Target, a DUF3806 domain-containing protein from Corynebacterium: MNTDNPADTQDIRPLTDEEQGWIDQNWQIASGQGMTKDTDSLTLGYQAARGKWELAPADDRPRAEHSVVGLGALIGQYICNFTDFEWGVRGEGSSAQWVLTNPDGEIIEPMQRMAELWSGSMKKTVGGYVDEVLEKYSGER

Starting binder, a 113-residue nanobody: QVQLQESGGGLVQPGGSLRLSCAASGTTYKLYSAGWYRQAPGKERELVASILIPSGTDYAESVEGRFTISRDNVKNTLYLQMNSLKPEDTAMYYCRDENTSSWGQGTQVTVSS

The site centred on a target helix carrying E18, G21, W22 and Q25, flanked by H66 and V69 on another helix, W98 on a strand, and the D59–R63 loop. The binder's CDR1 lay along the first helix, CDR2 covered target W22 and W98, CDR3 met target H66, and framework residues R71 and N73 held target E18. Numbering is sequential along each chain and follows no antibody scheme. All structures and outcomes were computed, so experiments might show different effects.

The first design was Y32N+R96I. Binder Y32, in CDR1, had rested against target E18, G21, W22 and Q25, while R96, in CDR3, had grazed the target's D59–P62 stretch. Compared with the starting binder, the pair produced far looser predicted binding and was dropped. The model could not place the binder with confidence. Losing a broad ring from the helix face was a plausible cause, though the edits were not separated.

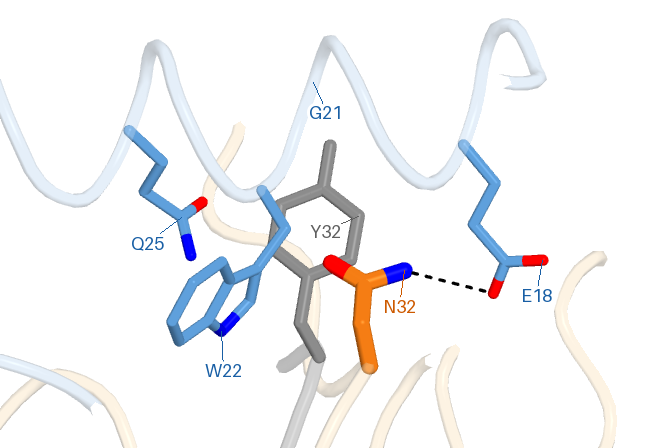
Y32N beside target E18, G21, W22 and Q25, with the old side chain gray, the new one orange and target residues blue. Here and below, any dashes link polar atoms that lie close in one sampled model; the discussion ignores those that don't recur across predictions.

Y29F+S101D changed a CDR1 tyrosine that lay against target Q25 and a CDR3 serine that brushed target D60 and P62. The computed outcome was a complex of about the same stability, so the start remained the working design. The pose shifted, with F29 reaching target Q25, Q28 and I29 and D101 skimming target K52 and P62. New contacts with target R63, E65 and H66 may have been offset by binder P54 leaving target W22 and V69.

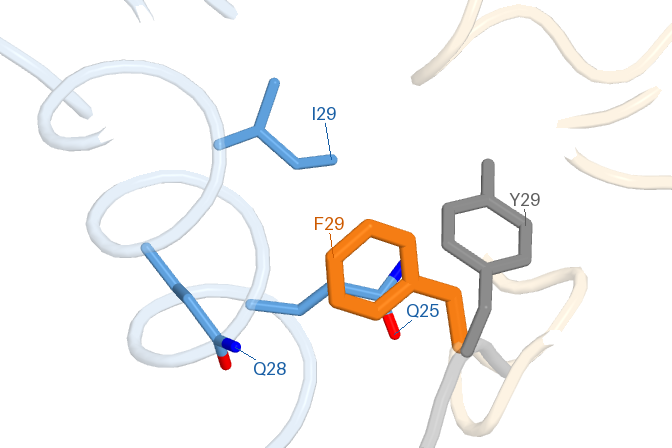
Y29F beside target Q25, Q28 and I29.

Y32D+S101K replaced the ring on the target's E18–Q25 helix face and the serine near target D60 and P62. The model said this greatly weakened the interface, and neither edit was kept. No reliable pose emerged. Both designs with a small polar residue at binder position 32 had behaved alike, suggesting that the surface around target W22 needed nonpolar cover.

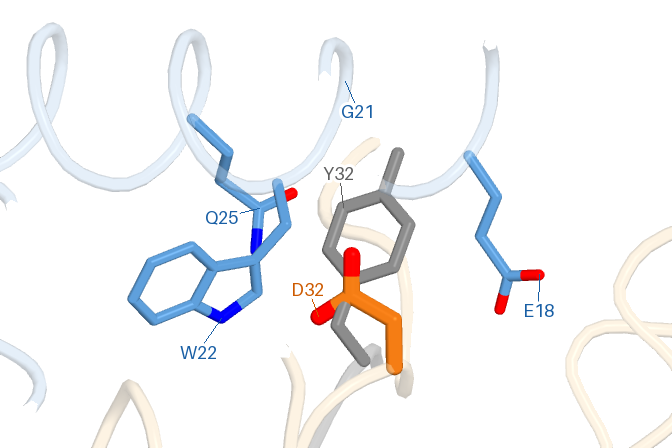
Y32D beside target E18, G21, W22 and Q25.

Y29F alone removed the hydroxyl from the ring lying on target Q25. With this edit, the binder was predicted to bind about as before, and the working design stood. F29 touched target Q25 and I29, and binder R96 and W103 gained a salt bridge and a hydrogen bond, respectively, to target D60. The hydroxyl appeared dispensable.

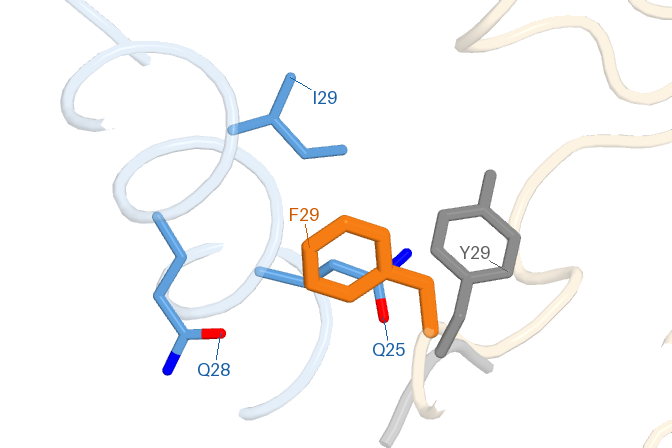
Y29F with target Q25, Q28 and I29.

R96P+E98S altered CDR3, where R96 had lightly met the target's D59–P62 stretch and E98 had leaned on target H66. Following these edits, the binder was expected to bind less tightly, and they were set aside. P96 met target R63 and S98 stayed on H66, but the pose moved, taking binder P54 from target W22 and V69 to V89 and A96. Proline may have distorted the base of CDR3, or the glutamate may have been missed.

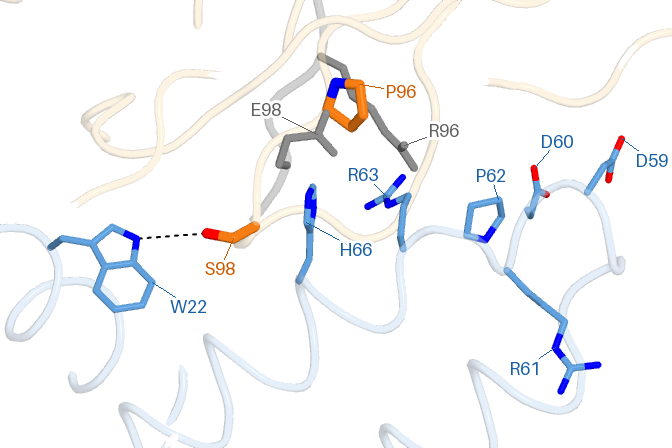
R96P+E98S beside target W22, D59–R63 and H66.

N99Q lengthened a CDR3 amide that had hydrogen-bonded to target H66. Compared with the working design, it produced tighter predicted binding and was carried forward. Q99 lay against target W22 and I29 and hydrogen-bonded to target Q25, so the extra methylene probably let it reach that helix. Binder R96 and W103 also engaged target D60, but those bonds had appeared with Y29F without a clear benefit.

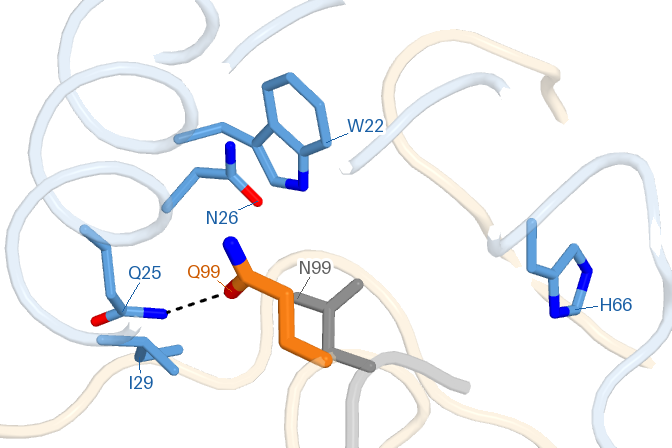
N99Q among target W22, Q25, N26, I29 and H66.

Y29H+S50Y changed the ring on target Q25 and a CDR2 serine at the fringe of target R63. The modelled complex was left about as stable, and the pair was not adopted. H29 hydrogen-bonded to target Q25 and Y50 to target R63, while binder Q99 lost target I29. Exposed hydrogen bonds often do little more than replace bonds to water, which may have applied here.

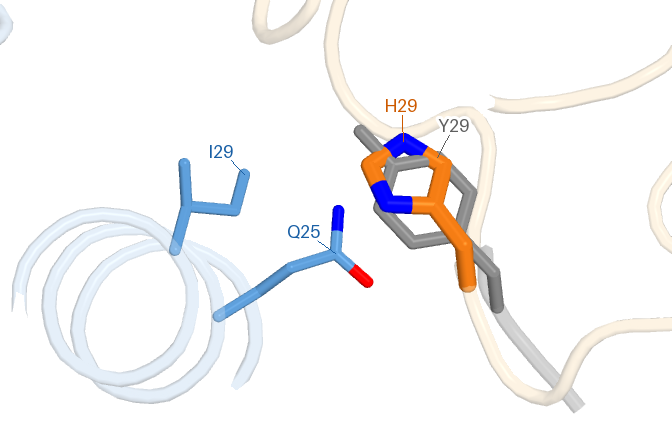
Y29H beside target Q25 and I29.

I53P+S101W edited CDR2 and CDR3. Binder I53 had contacted target E18, W22 and W98, with a backbone hydrogen bond to W22, and S101 had only brushed target P62. The model said the pair strengthened the interface, and both joined the working design. P53 sat on target W22 and made a backbone hydrogen bond to target W98, while W101 spread across target K52, W53, A56 and P62. Binder S33, L47 and L52 picked up target H66, R63 and E65, respectively, although P54 left target W22 and V69. The indole probably filled an unused patch and proline may have steadied CDR2, but neither was tested alone.

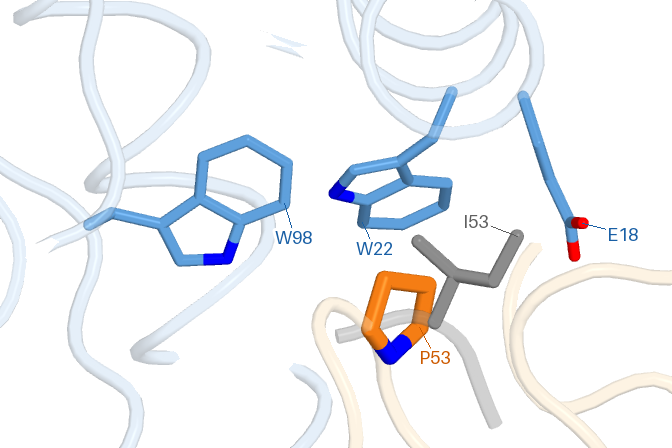
I53P beside target E18, W22 and W98.

P54R replaced a CDR2 proline nestled among target E19, V89, A96 and W98. So edited, the binder was predicted to bind less readily, and proline stayed. R54 stretched to target V69, W98 and M111, and the hydrogen bonds from binder P53 to target W98 and binder S55 to target G93 disappeared. A long, charged side chain seemed a poor match for this largely nonpolar spot.

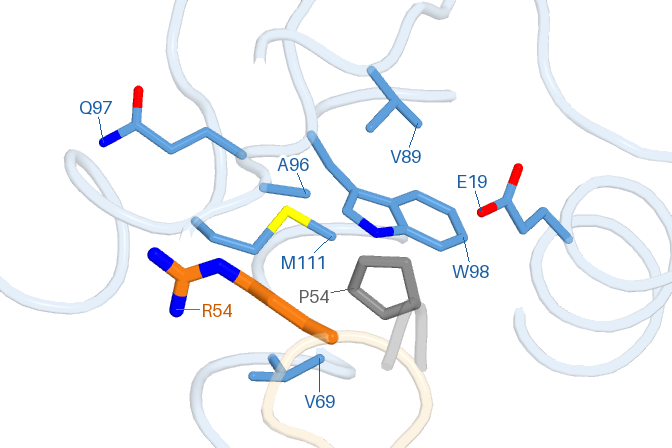
P54R among target E19, V69, V89, A96, W98 and M111.

S50T+L52G also fell in CDR2, where S50 had grazed target H66 and L52 had covered target E65, H66 and V69. After these edits, the binder was expected to hold the target less tightly, and both were discarded. Neither new residue kept a steady contact, and binder S33 and P53 lost their hydrogen bonds to target H66 and W98. Trading leucine's nonpolar bulk for a flexible glycine was the likelier cause, though S50T could have contributed.

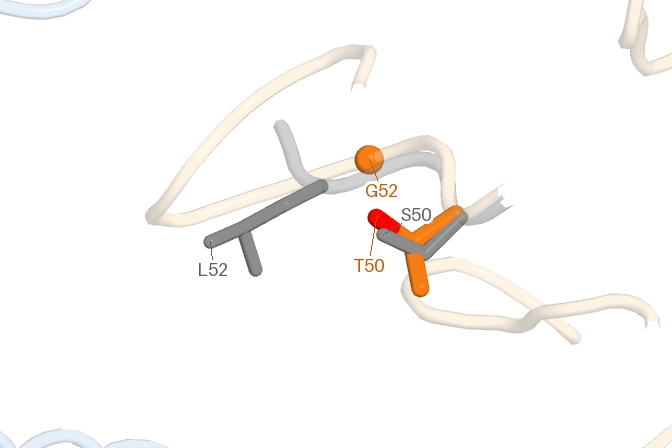
S50T+L52G, with the earlier binder superimposed on the new pose.

Y29F+Y32L changed both CDR1 tyrosines, the first on target Q25 and the second across target E18, G21, W22 and Q25. Against the working design, the pair gave tighter computed binding and was kept. F29 touched target Q25 and I29, L32 settled on target W22, and binder K30 gained contact with target G21 and a salt bridge to target E18. Leucine may have preserved nonpolar cover while making room for the lysine. Y29F alone had made little difference, which pointed toward Y32L, although that comparison came from an earlier background.

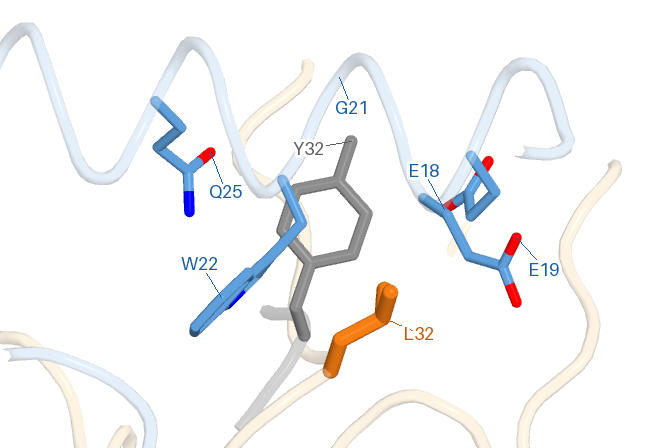
Y32L beside target E18, E19, G21, W22 and Q25.

Q99F replaced the CDR3 glutamine, which by then hydrogen-bonded to target W22, Q25 and N26 and lay against W22 and I29. The predicted outcome was essentially unchanged stability, so glutamine remained. F99 contacted target N26, I29, G70 and L74. Nonpolar burial apparently made up for the hydrogen bonds, suggesting that reach mattered more here than polarity.

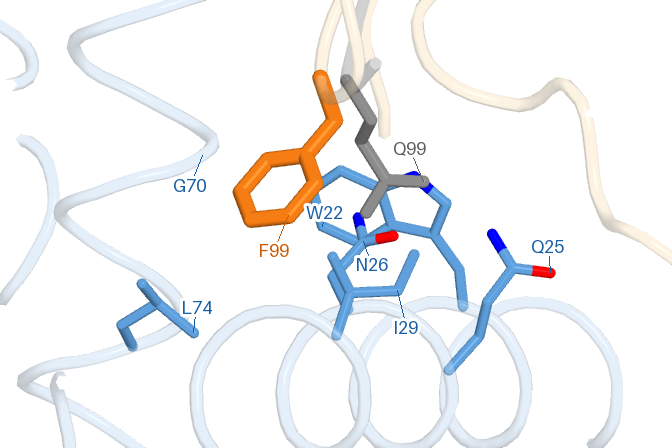
Q99F among target W22, Q25, N26, I29, G70 and L74.

I51R+P53L changed a CDR2 isoleucine that scarcely met target H66 and the proline on target W22 and W98. According to the model, this weakened the interface severely, and the pair was dropped. R51 formed a salt bridge with target E18 while binder K30 lost its own. L53 touched target E18, E19 and W22 but lacked the backbone bond to W98. The arginine may have displaced the lysine, or CDR2 may have needed proline's shape.

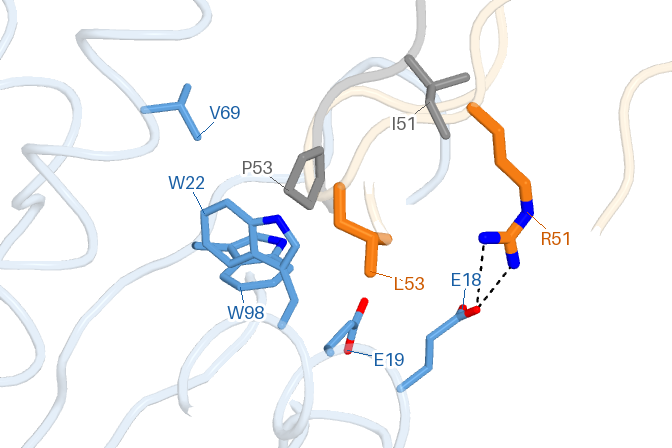
I51R+P53L beside target E18, E19, W22, V69 and W98.

F29P+D58T removed the CDR1 ring on target Q25 and I29 and a CDR2 salt bridge to target R63. With these edits, the binder was predicted to engage the target less readily, and neither was retained. P29 hardly reached target Q25, T58 touched target R63 without pairing charges, and binder K30 let go of target E18. Either edit could have accounted for the decline.

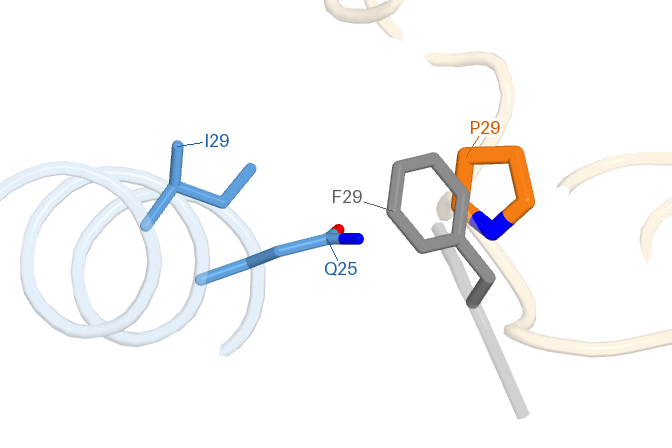
F29P beside target Q25 and I29.

K30S+P54K came next. Binder K30 had run along target E18, G21, W22 and Q25, salt-bridging to E18, and P54 had rested on target V89, A96 and W98. Following the edits, the binder was expected to bind far less tightly, and the working design stood. S30 kept only a contact with target E18, and K54 merely skimmed target S94, A96 and W98. The lost salt bridge probably compounded the cost of a long cation at position 54, already seen with P54R.

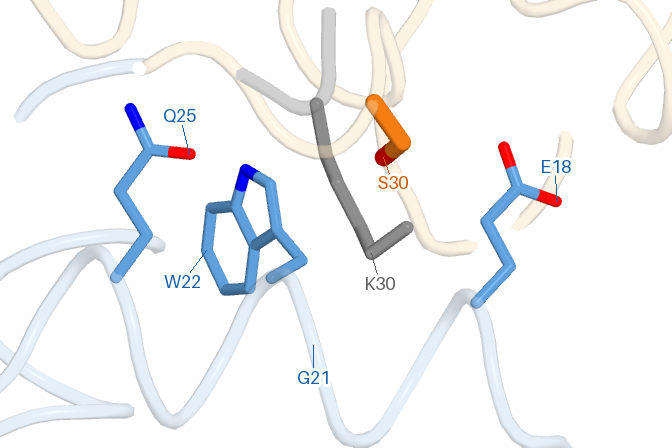
K30S beside target E18, G21, W22 and Q25.

F29V+I51N changed the ring on target Q25 and I29 and the isoleucine at the edge of target H66. Relative to the working design, it produced much looser modelled binding and was set aside. V29 kept only target Q25, N51 still grazed H66, and binder K30 lost target E18 and G21. Since I51 made so little contact, it may have supported the binder's own fold, though its effect could not be separated from the loss of the ring.

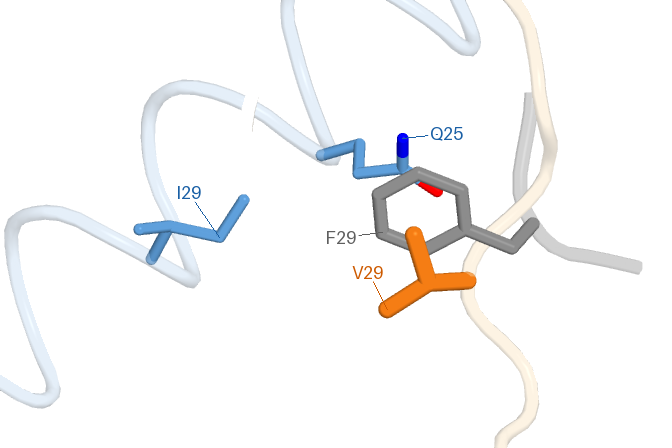
F29V beside target Q25 and I29.

S50R+P53V replaced the CDR2 serine near target H66 and the proline on target W22 and W98. The computed outcome was a strongly destabilized complex, and both edits were discarded. In a shifted pose, R50 still only brushed target H66, and V53 touched target E19, W22 and W98 without the backbone hydrogen bond. Binder K30 again left target E18. This fitted a role for proline in shaping CDR2, although the bulky arginine was also a suspect.

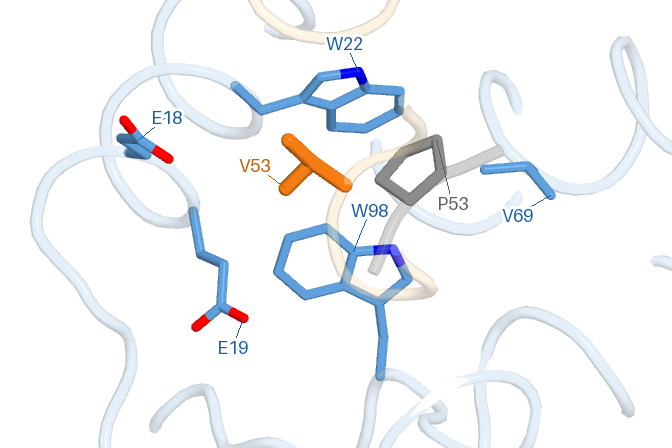
P53V beside target E18, E19, W22, V69 and W98.

E98R reversed the charge of the CDR3 residue lying on target H66. The model said it greatly weakened the interface, so glutamate stayed. R98 kept that contact and even added a hydrogen bond to H66, while binder K30 lost target E18 and G21. The local contacts did not explain the result; the larger, positive side chain may have altered how the binder sat.

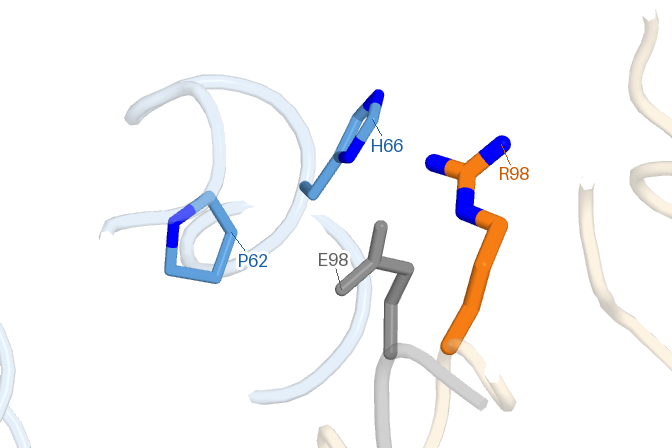
E98R beside target P62 and H66.

The best design overall carried Y29F+Y32L+I53P+N99Q+S101W, had a confidently modelled interface and was predicted to bind far better than the start: QVQLQESGGGLVQPGGSLRLSCAASGTTFKLLSAGWYRQAPGKERELVASILPPSGTDYAESVEGRFTISRDNVKNTLYLQMNSLKPEDTAMYYCRDEQTWSWGQGTQVTVSS

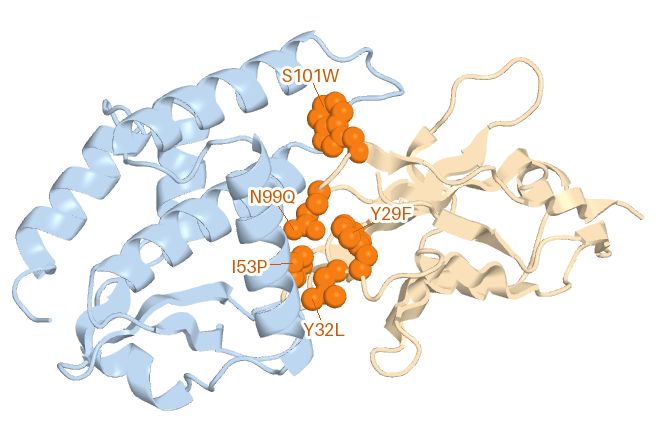
The whole final complex, with the target pale blue, the binder pale orange and side chains that differ from the start as orange spheres.

The predictions favored a binder that surrounded target W22 with fitted, mostly nonpolar side chains: leucine at 32, proline at 53, and a residue at 99 long enough to reach the helix, either glutamine or phenylalanine. Along that helix they favored a ring at binder position 29 and lysine at 30, paired with target E18. In CDR2, L52 covered the target's E65–V69 surface and P54 fitted against target V89, A96 and W98. Around the target's loop, the preferred arrangement had binder W101 over target W53 and P62, with binder D58 and R96 pairing with target R63 and D60. Several of these preferences rested on paired edits.

The clearest things to avoid were arginine at binder positions 54 and 98. Paired edits also argued against small polar residues at 30 or 32, polar or charged replacements for I51, glycine at 52, and giving up proline at 53. An added hydrogen bond or salt bridge was no guarantee of better predicted binding, particularly when binder K30 lost its hold on target E18.